Designing an antibody Fv against a Cyanobium DUF2555 protein

Acidic and apolar side chains lie close together on the loops and helices of this site, part of a DUF2555 domain-containing protein from an unclassified Cyanobium. A binder has to cover the apolar groups while compensating any charged group that it strips of water.

Target sequence: MSASITPQHLEAFDEAGVAELARRLEEDDYPSPFDGLADWHLMRALAIHRPDLARPYVHLVDQEPFDED

Starting Fv: VH: QVQLLESGAELARPGASVKLSCKASGYTFTDYNIQWVRQRPGQGLEWIGAIIIDLDETRYSQKFKGKATLTADTSSSTASMQLSSLASEDSAVYYCARSEDYIDYWGQGTSVTVSS VL: DIQMTQSPSSLSASLGGKVTITCKANQDIRKKLAWYQHKPGKGPRLLIYYADELESGISSRFSGSGSGRDYSFSISNLEPEDAATYYCLQSRKIPLTFGGGTKLEIK

Predicted structure:
């Protein structure tokens, strides 16, 4: 679990911040594949706690693409 | 200097479990991930999994789900891998390695022999 | 999963010569590829990261190139200590996957 996901962190997001997070997740061009996992968890938390901001992007986190069986 | 000190050789019976350790020094343990890799006799390298220490998250190759369990203890800067339900095909040399964006340092390896 | 096909599987070459080893991915890995040297009884050693970046402290006799799915690794001016097995590793996606390895003998 990312140490930086807090209610205060989630409330600090605005539309531009969530759009930038979505851009990184969509491009999937991280320095390592583990960096994308942190962003995935952050967007997932936003989808649960800030649906006002995350609704256009829930398709990016509706499955766990980094937790393969 | 960066060092990954792996635990000593293991001799185990089929069906047993072993826990391999990897003690890190010379860097800030929580700034890096720890990867685990094995090499069976006469074979190439196989990725087992990784622990993302600052997220307390693990990821496994499908082949090793249920076989390997990765943990880390930040107070001792030690990563561990438990191998369960050992069989002869689990006999191998097991490496820990650290990574930020890529694996840059490896331990010397721990030999595990599962007796027939 | 990303599959890495490394060739050749073994190779013999003369001192002072040059060898080239290739790895081909079954999908674009955006240069997220590293090359390792592995000698018996030791942990592998990082030589090249991000396809073409030389690791600090590694001889410039080692080089890498490539993009997309196709990557190459070369050793020039071969020395006896270059006898080893060499592996590529992709880190574009989880699970990380190695090439099958290339055993280099110096004759």
């Amino acid at each position: 679990m990312s140490a930086s996901i807090t209610p205060q962190h989630l409330e600090a997001f605005d539309e531009a911040g969530v759009a930038e997070l979505a851009r990184r997740l969509e491009e999937d061009d991280y320095p390592s594949p583990f960096d994308g996992l942190a962003d995935w968890h952050l967007m997932r938390a936003l989808a649960i706690h800030r649906p006002d901001l995350a609704r256009p992007y829930v398709h990016l986190v509706d499955q766990e693409p980094f937790d393969e069986d | 200097q960066v060092q990954l000190l792996e635990s000593g050789a293991e001799l185990a019976r089929p069906g047993a479990s072993v826990k391999l350790s990897c003690k890190a020094s010379g860097y800030t343990f929580t700034d890096y991930n720890i990867q685990w890799v094995r090499q069976r006799p006469g074979q190439g390298l196989e990725w087992i999994g990784a622990i993302i220490i600052d997220l307390d998250e693990t990821r496994y190759s499908q082949k090793f789900k249920g076989k390997a369990t990765l943990t880390a203890d930040t107070s001792s800067s030690t990563a561990s891998m438990q191998l369960s339900s050992l069989a002869s095909e689990d006999s191998a040399v097991y490496y820990c390695a650290r990574s930020e964006d890529y694996i840059d340092y490896w331990g010397q390896g721990t030999s595990v022999t599962v007796s027939s | 999963d990303i599959q890495m096909t490394q060739s050749p599987s073994s190779l013999s070459a003369s001192l002072g010569g040059k060898v080239t080893i290739t790895c081909k991915a079954n999908q674009d890995i955006r240069k997220k590829l590293a090359w390792y040297q592995h000698k018996p009884g030791k942990g592998p050693r990082l030589l090249i990261y991000y396809a073409d970046e030389l690791e600090s402290g590694i001889s410039s006799r080692f080089s890498g190139s490539g993009s997309g799915r196709d990557y190459s690794f070369s050793i020039s001016n071969l020395e006896p200590e270059d006898a080893a097995t060499y592996y590529c590793l992709q880190s574009r996606k989880i699970p990380l996957t190695f090439g099958g390895g290339t055993k280099l003998e110096i004759k």

All structures and effects on binding described here are computed by a structure prediction model, not measured. Antibody residues are marked HC (heavy chain) or LC (light chain) and numbered sequentially along each chain; unmarked residues belong to the target. Each mutant is made from, and compared with, the parent, meaning the best design so far.

1. LC I94V, in CDR-L3, is predicted to be tolerated, with no clear gain or loss. Isoleucine packs against P33 and F34; the smaller valine does the same and also meets F66. Elsewhere, HC Q35 loses F34 and LC Y50 loses its hydrogen bond to the P31 backbone. Either branched side chain seems to suit this apolar patch, and the parent is retained.

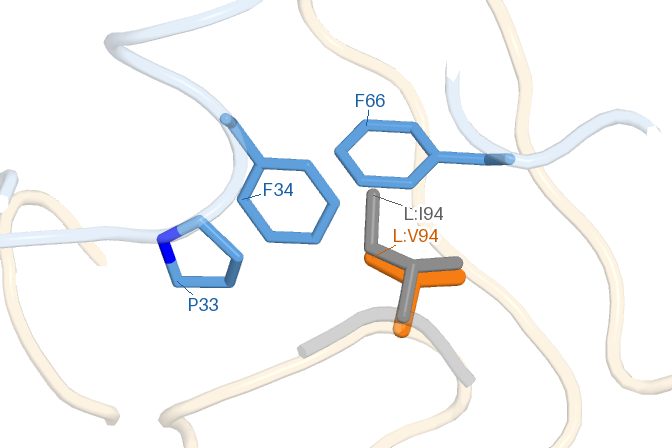
LC I94V beside P33, F34 and F66, with the old side chain in gray, the new one in orange and target residues in blue. Dashes in these pictures mark polar contacts in a single prediction; some don't hold up in repeat predictions, and the text doesn't count them.

2. Together, HC E57R, HC D101W and LC R92K are predicted to destabilize the complex severely. In the parent, HC E57 hydrogen-bonds to H41, HC D101 rests on P31 near the like-charged D35, and LC R92 binds both the backbone and carboxylate of D28. The mutant cannot be placed reliably on the target, so the fault cannot be localized. All three mutations are discarded.

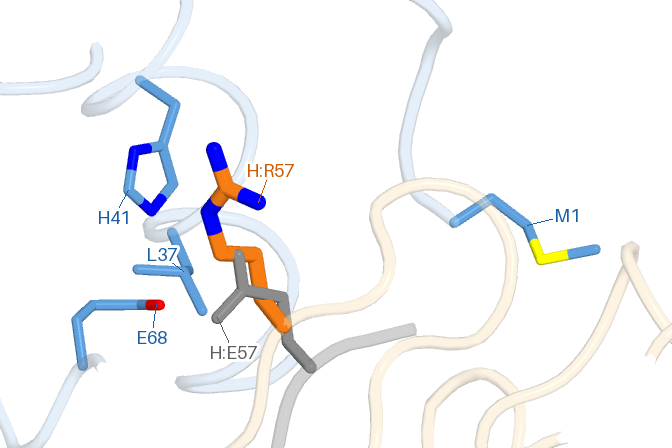
HC E57R with M1, L37, H41 and E68.

3. HC R59L, in CDR-H2, leaves predicted stability essentially unchanged. Arginine lies against L37 and F66, and leucine keeps these partners while adding F34. The position apparently supplies packing that does not require a positive charge. With no clear advantage, the mutation is not adopted.

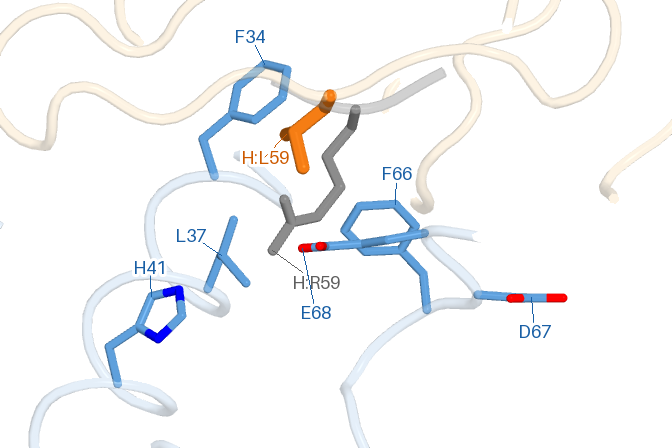
HC R59L among F34, L37, H41 and F66.

4. LC R92H is predicted to be damaging. The CDR-L3 arginine forms a salt bridge with D28 and a hydrogen bond to its backbone, whereas the histidine mutant has no dependable modelled pose. Shorter and mostly uncharged, histidine probably cannot reproduce that grip. Arginine stays.

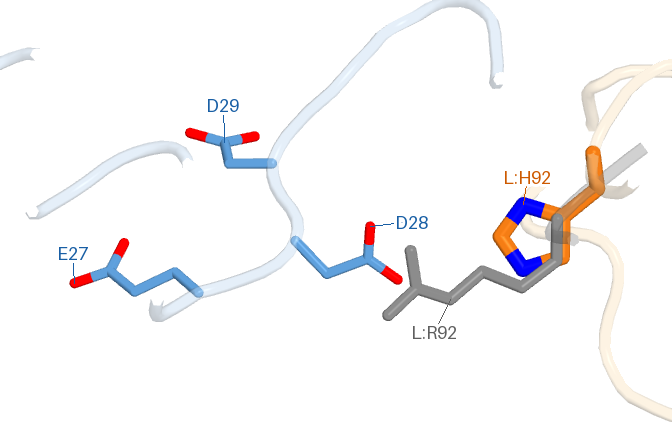
LC R92H near E27, D28 and D29.

5. The CDR-H3 mutation HC S99E is predicted to stabilize the complex. Serine makes no consistent contact with the target, but glutamate reaches far enough to hydrogen-bond to S32 and pack on F34. The added length probably puts an idle position to use, with the carboxylate accepting a bond and the methylene groups offering apolar surface. This mutant becomes the parent.

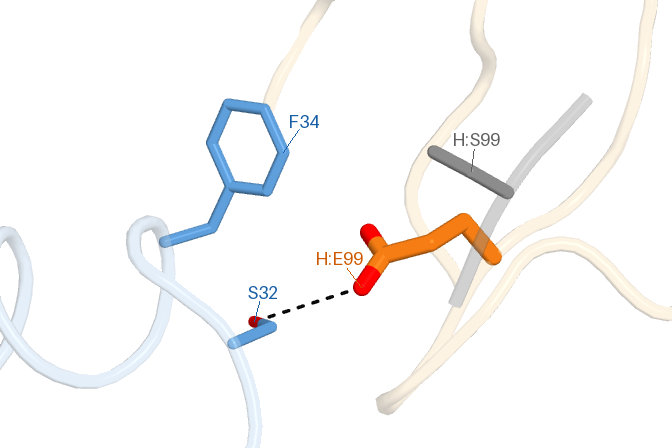
HC S99E with S32 and F34.

6. The combination of HC I52H, LC R30Q and LC R92N is predicted to destabilize the complex. Histidine at HC 52 contacts L37 in place of F34. Glutamine at LC 30, in CDR-L1, gives up the salt bridge to D29, while asparagine at LC 92 loses D28 and only grazes P33. Removing two cations from an acidic loop is a plausible cause, although the lost F34 packing may contribute. The parent is unchanged.

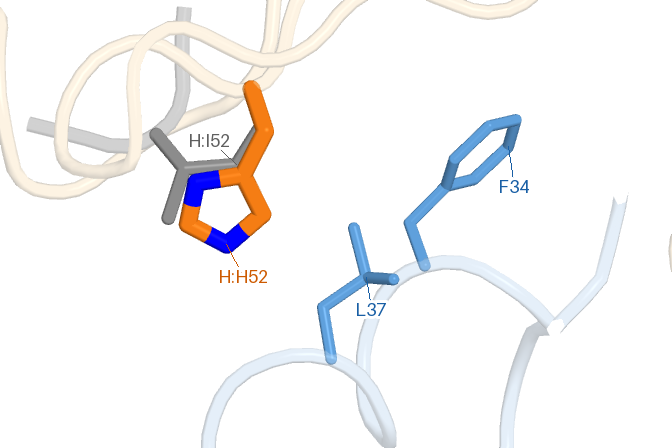
HC I52H next to F34 and L37.

7. HC D101W, LC S91F and LC L96G are jointly predicted to be damaging. Tryptophan packs on P31, as aspartate did, and phenylalanine, like the serine before it, makes only glancing contact. Glycine removes the leucine that packed on F34, and the bond from HC E99 to S32 also disappears. The new rings seem to add little while F34 loses cover, so the set is dropped.

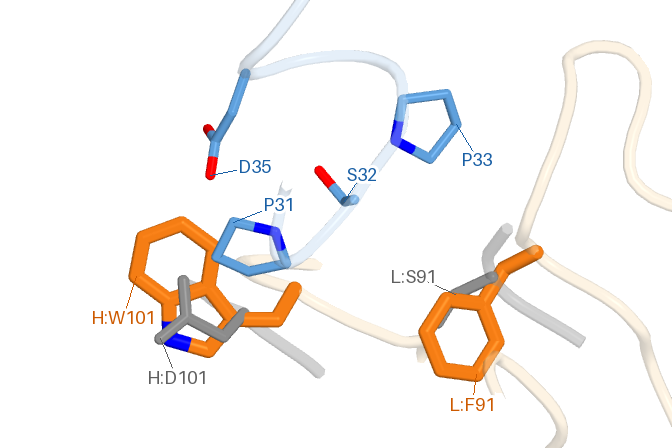
HC D101W and LC S91F around P31, S32, P33 and D35.

8. Introducing HC D101S, LC S91Q and LC I94M is predicted to be advantageous. Serine keeps the P31 contact and replaces a likely repulsion from D35 with a hydrogen bond to it. Glutamine reaches the P31 backbone and hydrogen-bonds there, where the former serine merely brushed the loop. Methionine retains P33 and F34 and adds F66. Each change is chemically reasonable, but their contributions cannot be separated. All three enter the parent.

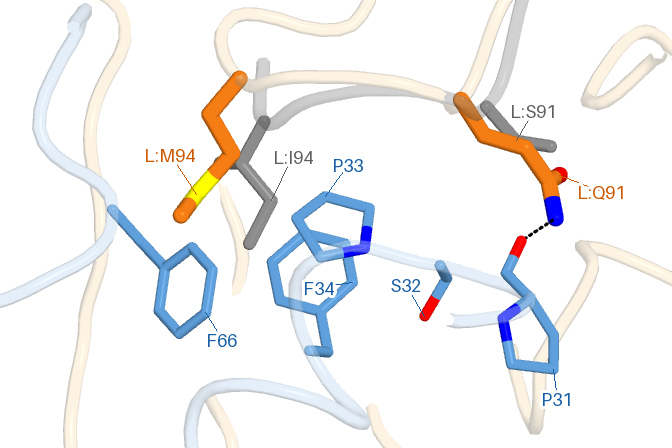
LC I94M and LC S91Q with P31, S32, P33, F34 and F66.

9. LC R92K, now on its own, is predicted to destabilize the complex. Lysine forms a salt bridge with D28 but lacks arginine's hydrogen bond to the backbone. In addition, LC R30 loses its bridge to D29 and HC E99 its packing on F34. Positive charge alone thus seems insufficient, and the broad, hydrogen-bonding guanidinium group may help to seat the loop. Arginine is kept.

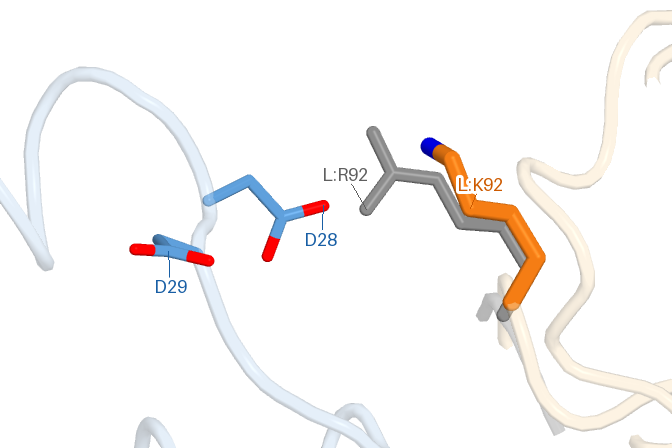
LC R92K beside D28 and D29.

10. HC L55F, in CDR-H2, is predicted to stabilize the complex. Leucine contacts the helical residues L37 and H41; phenylalanine spans A38 and H41 and extends to S2 and I5 near the target's N terminus. Its neighbor HC D54 gains hydrogen bonds to S2 and S4. The larger ring probably fills the space between the helix and this terminal segment, and the mutation is carried forward.

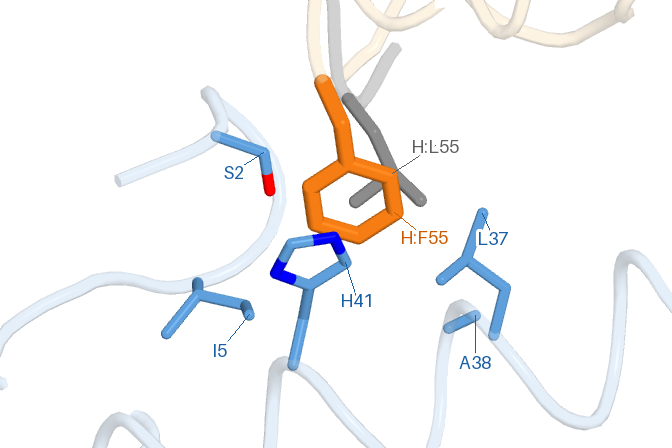
HC L55F among S2, I5, L37, A38 and H41.

11. A mutant carrying HC I52V, HC S101D and LC R92Q is predicted to be less stable in complex than the parent. Valine preserves the packing on F34 and L37. Aspartate, however, exchanges the hydrogen bond to D35 for a close approach of like charges, and glutamine loses the bond to the D28 backbone. These polar changes are the likelier causes, despite new D28 contacts from LC R30 and LC K32. None of the mutations is kept.

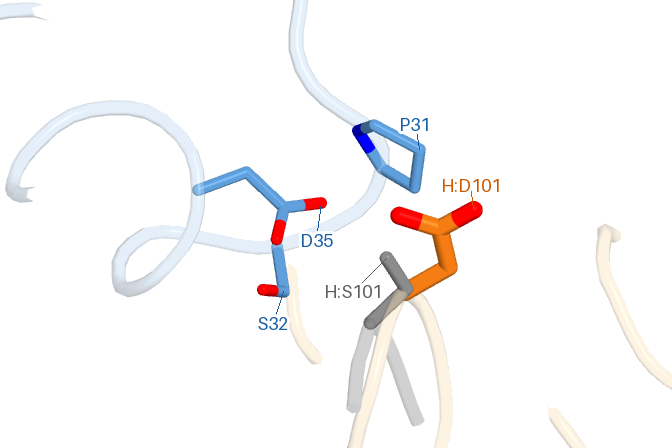
HC S101D with P31, S32 and D35.

12. HC F55L, with LC R30P and LC Y50V, is predicted to be damaging. The return to leucine loses S2 and I5, along with the HC D54 hydrogen bonds to S2 and S4. Proline cannot maintain the salt bridge to D29, and valine in CDR-L2 no longer reaches P31. The result agrees with mutant 10, though the LC losses may share the blame. The parent stands.

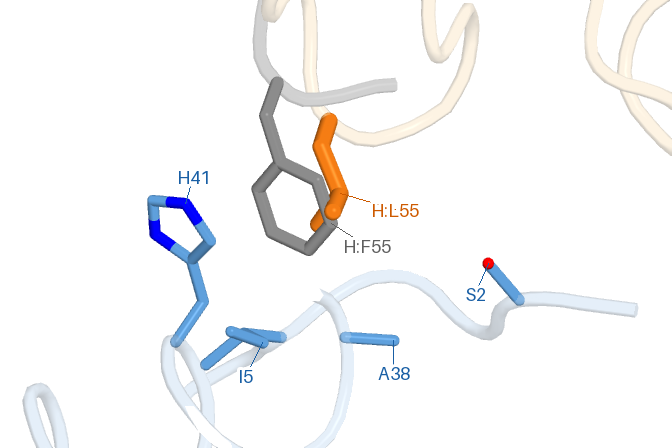
HC F55L with S2, I5, A38 and H41.

13. HC I52L, HC R59H and LC K93R are together predicted to be advantageous. Leucine keeps isoleucine's contacts with F34 and L37. Histidine packs on L37, giving up arginine's F66 contact and its salt bridge to E64. At LC 93, where lysine only skimmed P33, arginine forms a salt bridge with D28. That bridge is an attractive explanation, but it is not tested alone. The triple mutant becomes the parent.

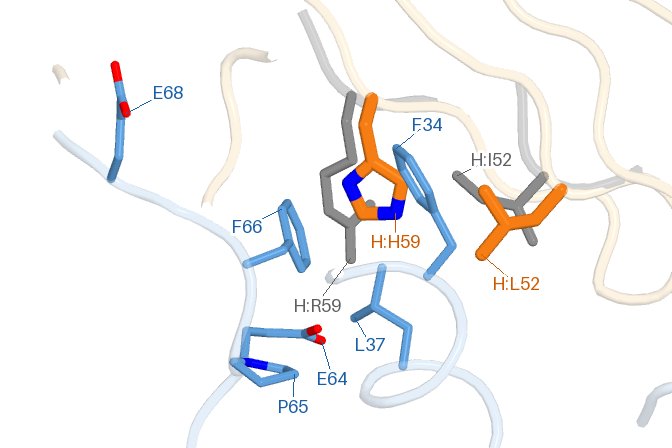
HC R59H and HC I52L near F34, L37, E64 and F66.

14. With HC E57F, LC K32Y and LC M94W, the complex is predicted to be strongly destabilized. These aromatics replace the glutamate that bonds to H41, the methionine on P33 and F34, and a CDR-L1 lysine that lies along D29, Y30 and P31 and forms a salt bridge with D29. No credible pose emerges, so lost polar bonds and crowding both remain possible causes. The set is rejected.

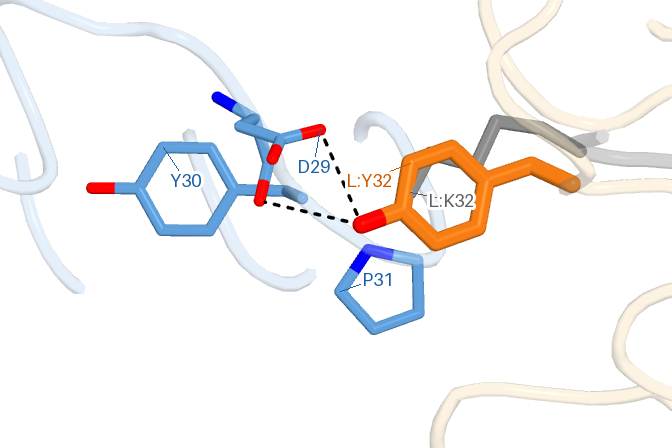
LC K32Y beside D29, Y30 and P31.

15. HC L52F, HC D54N and HC E57Q, all in CDR-H2, are predicted to be highly damaging as a group. Phenylalanine keeps L37 but loses F34. Asparagine barely meets S2, A3 and S4, all of which aspartate held through hydrogen bonds, while glutamine still bonds to H41. A carboxylate at HC 54 may be the better acceptor for the terminal segment's hydroxyl and backbone NH groups, although the other mutations could contribute. The parent is retained.

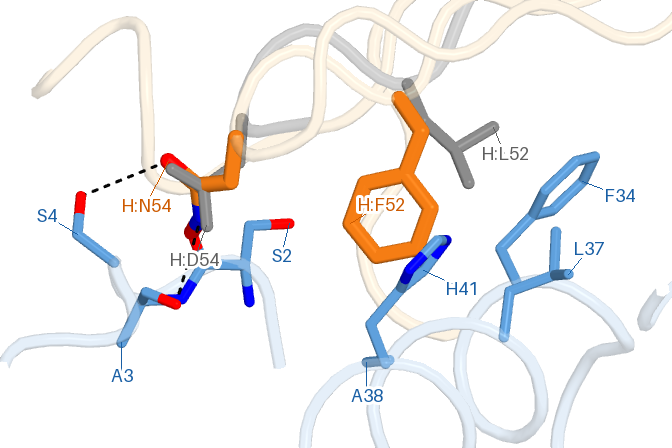
HC D54N and HC L52F with S2, A3, S4, F34 and L37.

The best design overall is mutant 13, which carries HC I52L, L55F, R59H, S99E and D101S, and LC S91Q, K93R and I94M. Its interface is modelled with confidence, and its complex is predicted to be far more stable than the starting one.

Final Fv: VH: QVQLLESGAELARPGASVKLSCKASGYTFTDYNIQWVRQRPGQGLEWIGAILIDFDETHYSQKFKGKATLTADTSSSTASMQLSSLASEDSAVYYCAREESYIDYWGQGTSVTVSS VL: DIQMTQSPSSLSASLGGKVTITCKANQDIRKKLAWYQHKPGKGPRLLIYYADELESGISSRFSGSGSGRDYSFSISNLEPEDAATYYCLQQRRMPLTFGGGTKLEIK

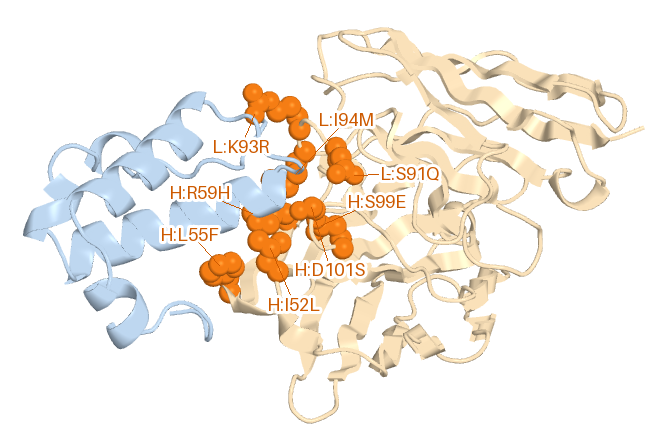
The whole final complex, with the target in pale blue, the binder in pale orange and side chains that differ from the start as orange spheres.

The predictions favor a binder that surrounds P33, F34 and L37 with medium-sized aliphatic side chains, here HC L52, LC M94 and LC L96, with some latitude at LC 94 and HC 59. Phenylalanine is preferred to leucine at HC 55, between the helix and the N terminus, and glutamate to serine at HC 99, beside S32 and F34. The acidic pair D28 and D29 is met by cations at LC 30, 32, 92 and 93, with arginine specifically favored at LC 92.

Evidence from combined mutations also supports carboxylates at HC 54 and HC 57, facing the N terminus and H41, a small neutral donor at HC 101 for D35, and glutamine at LC 91 for the P31 backbone. The changes to avoid, on these predictions, are removing cations from the acidic loop, uncovering F34, restoring aspartate at HC 101, and substituting bulky rings for side chains that already make specific polar bonds.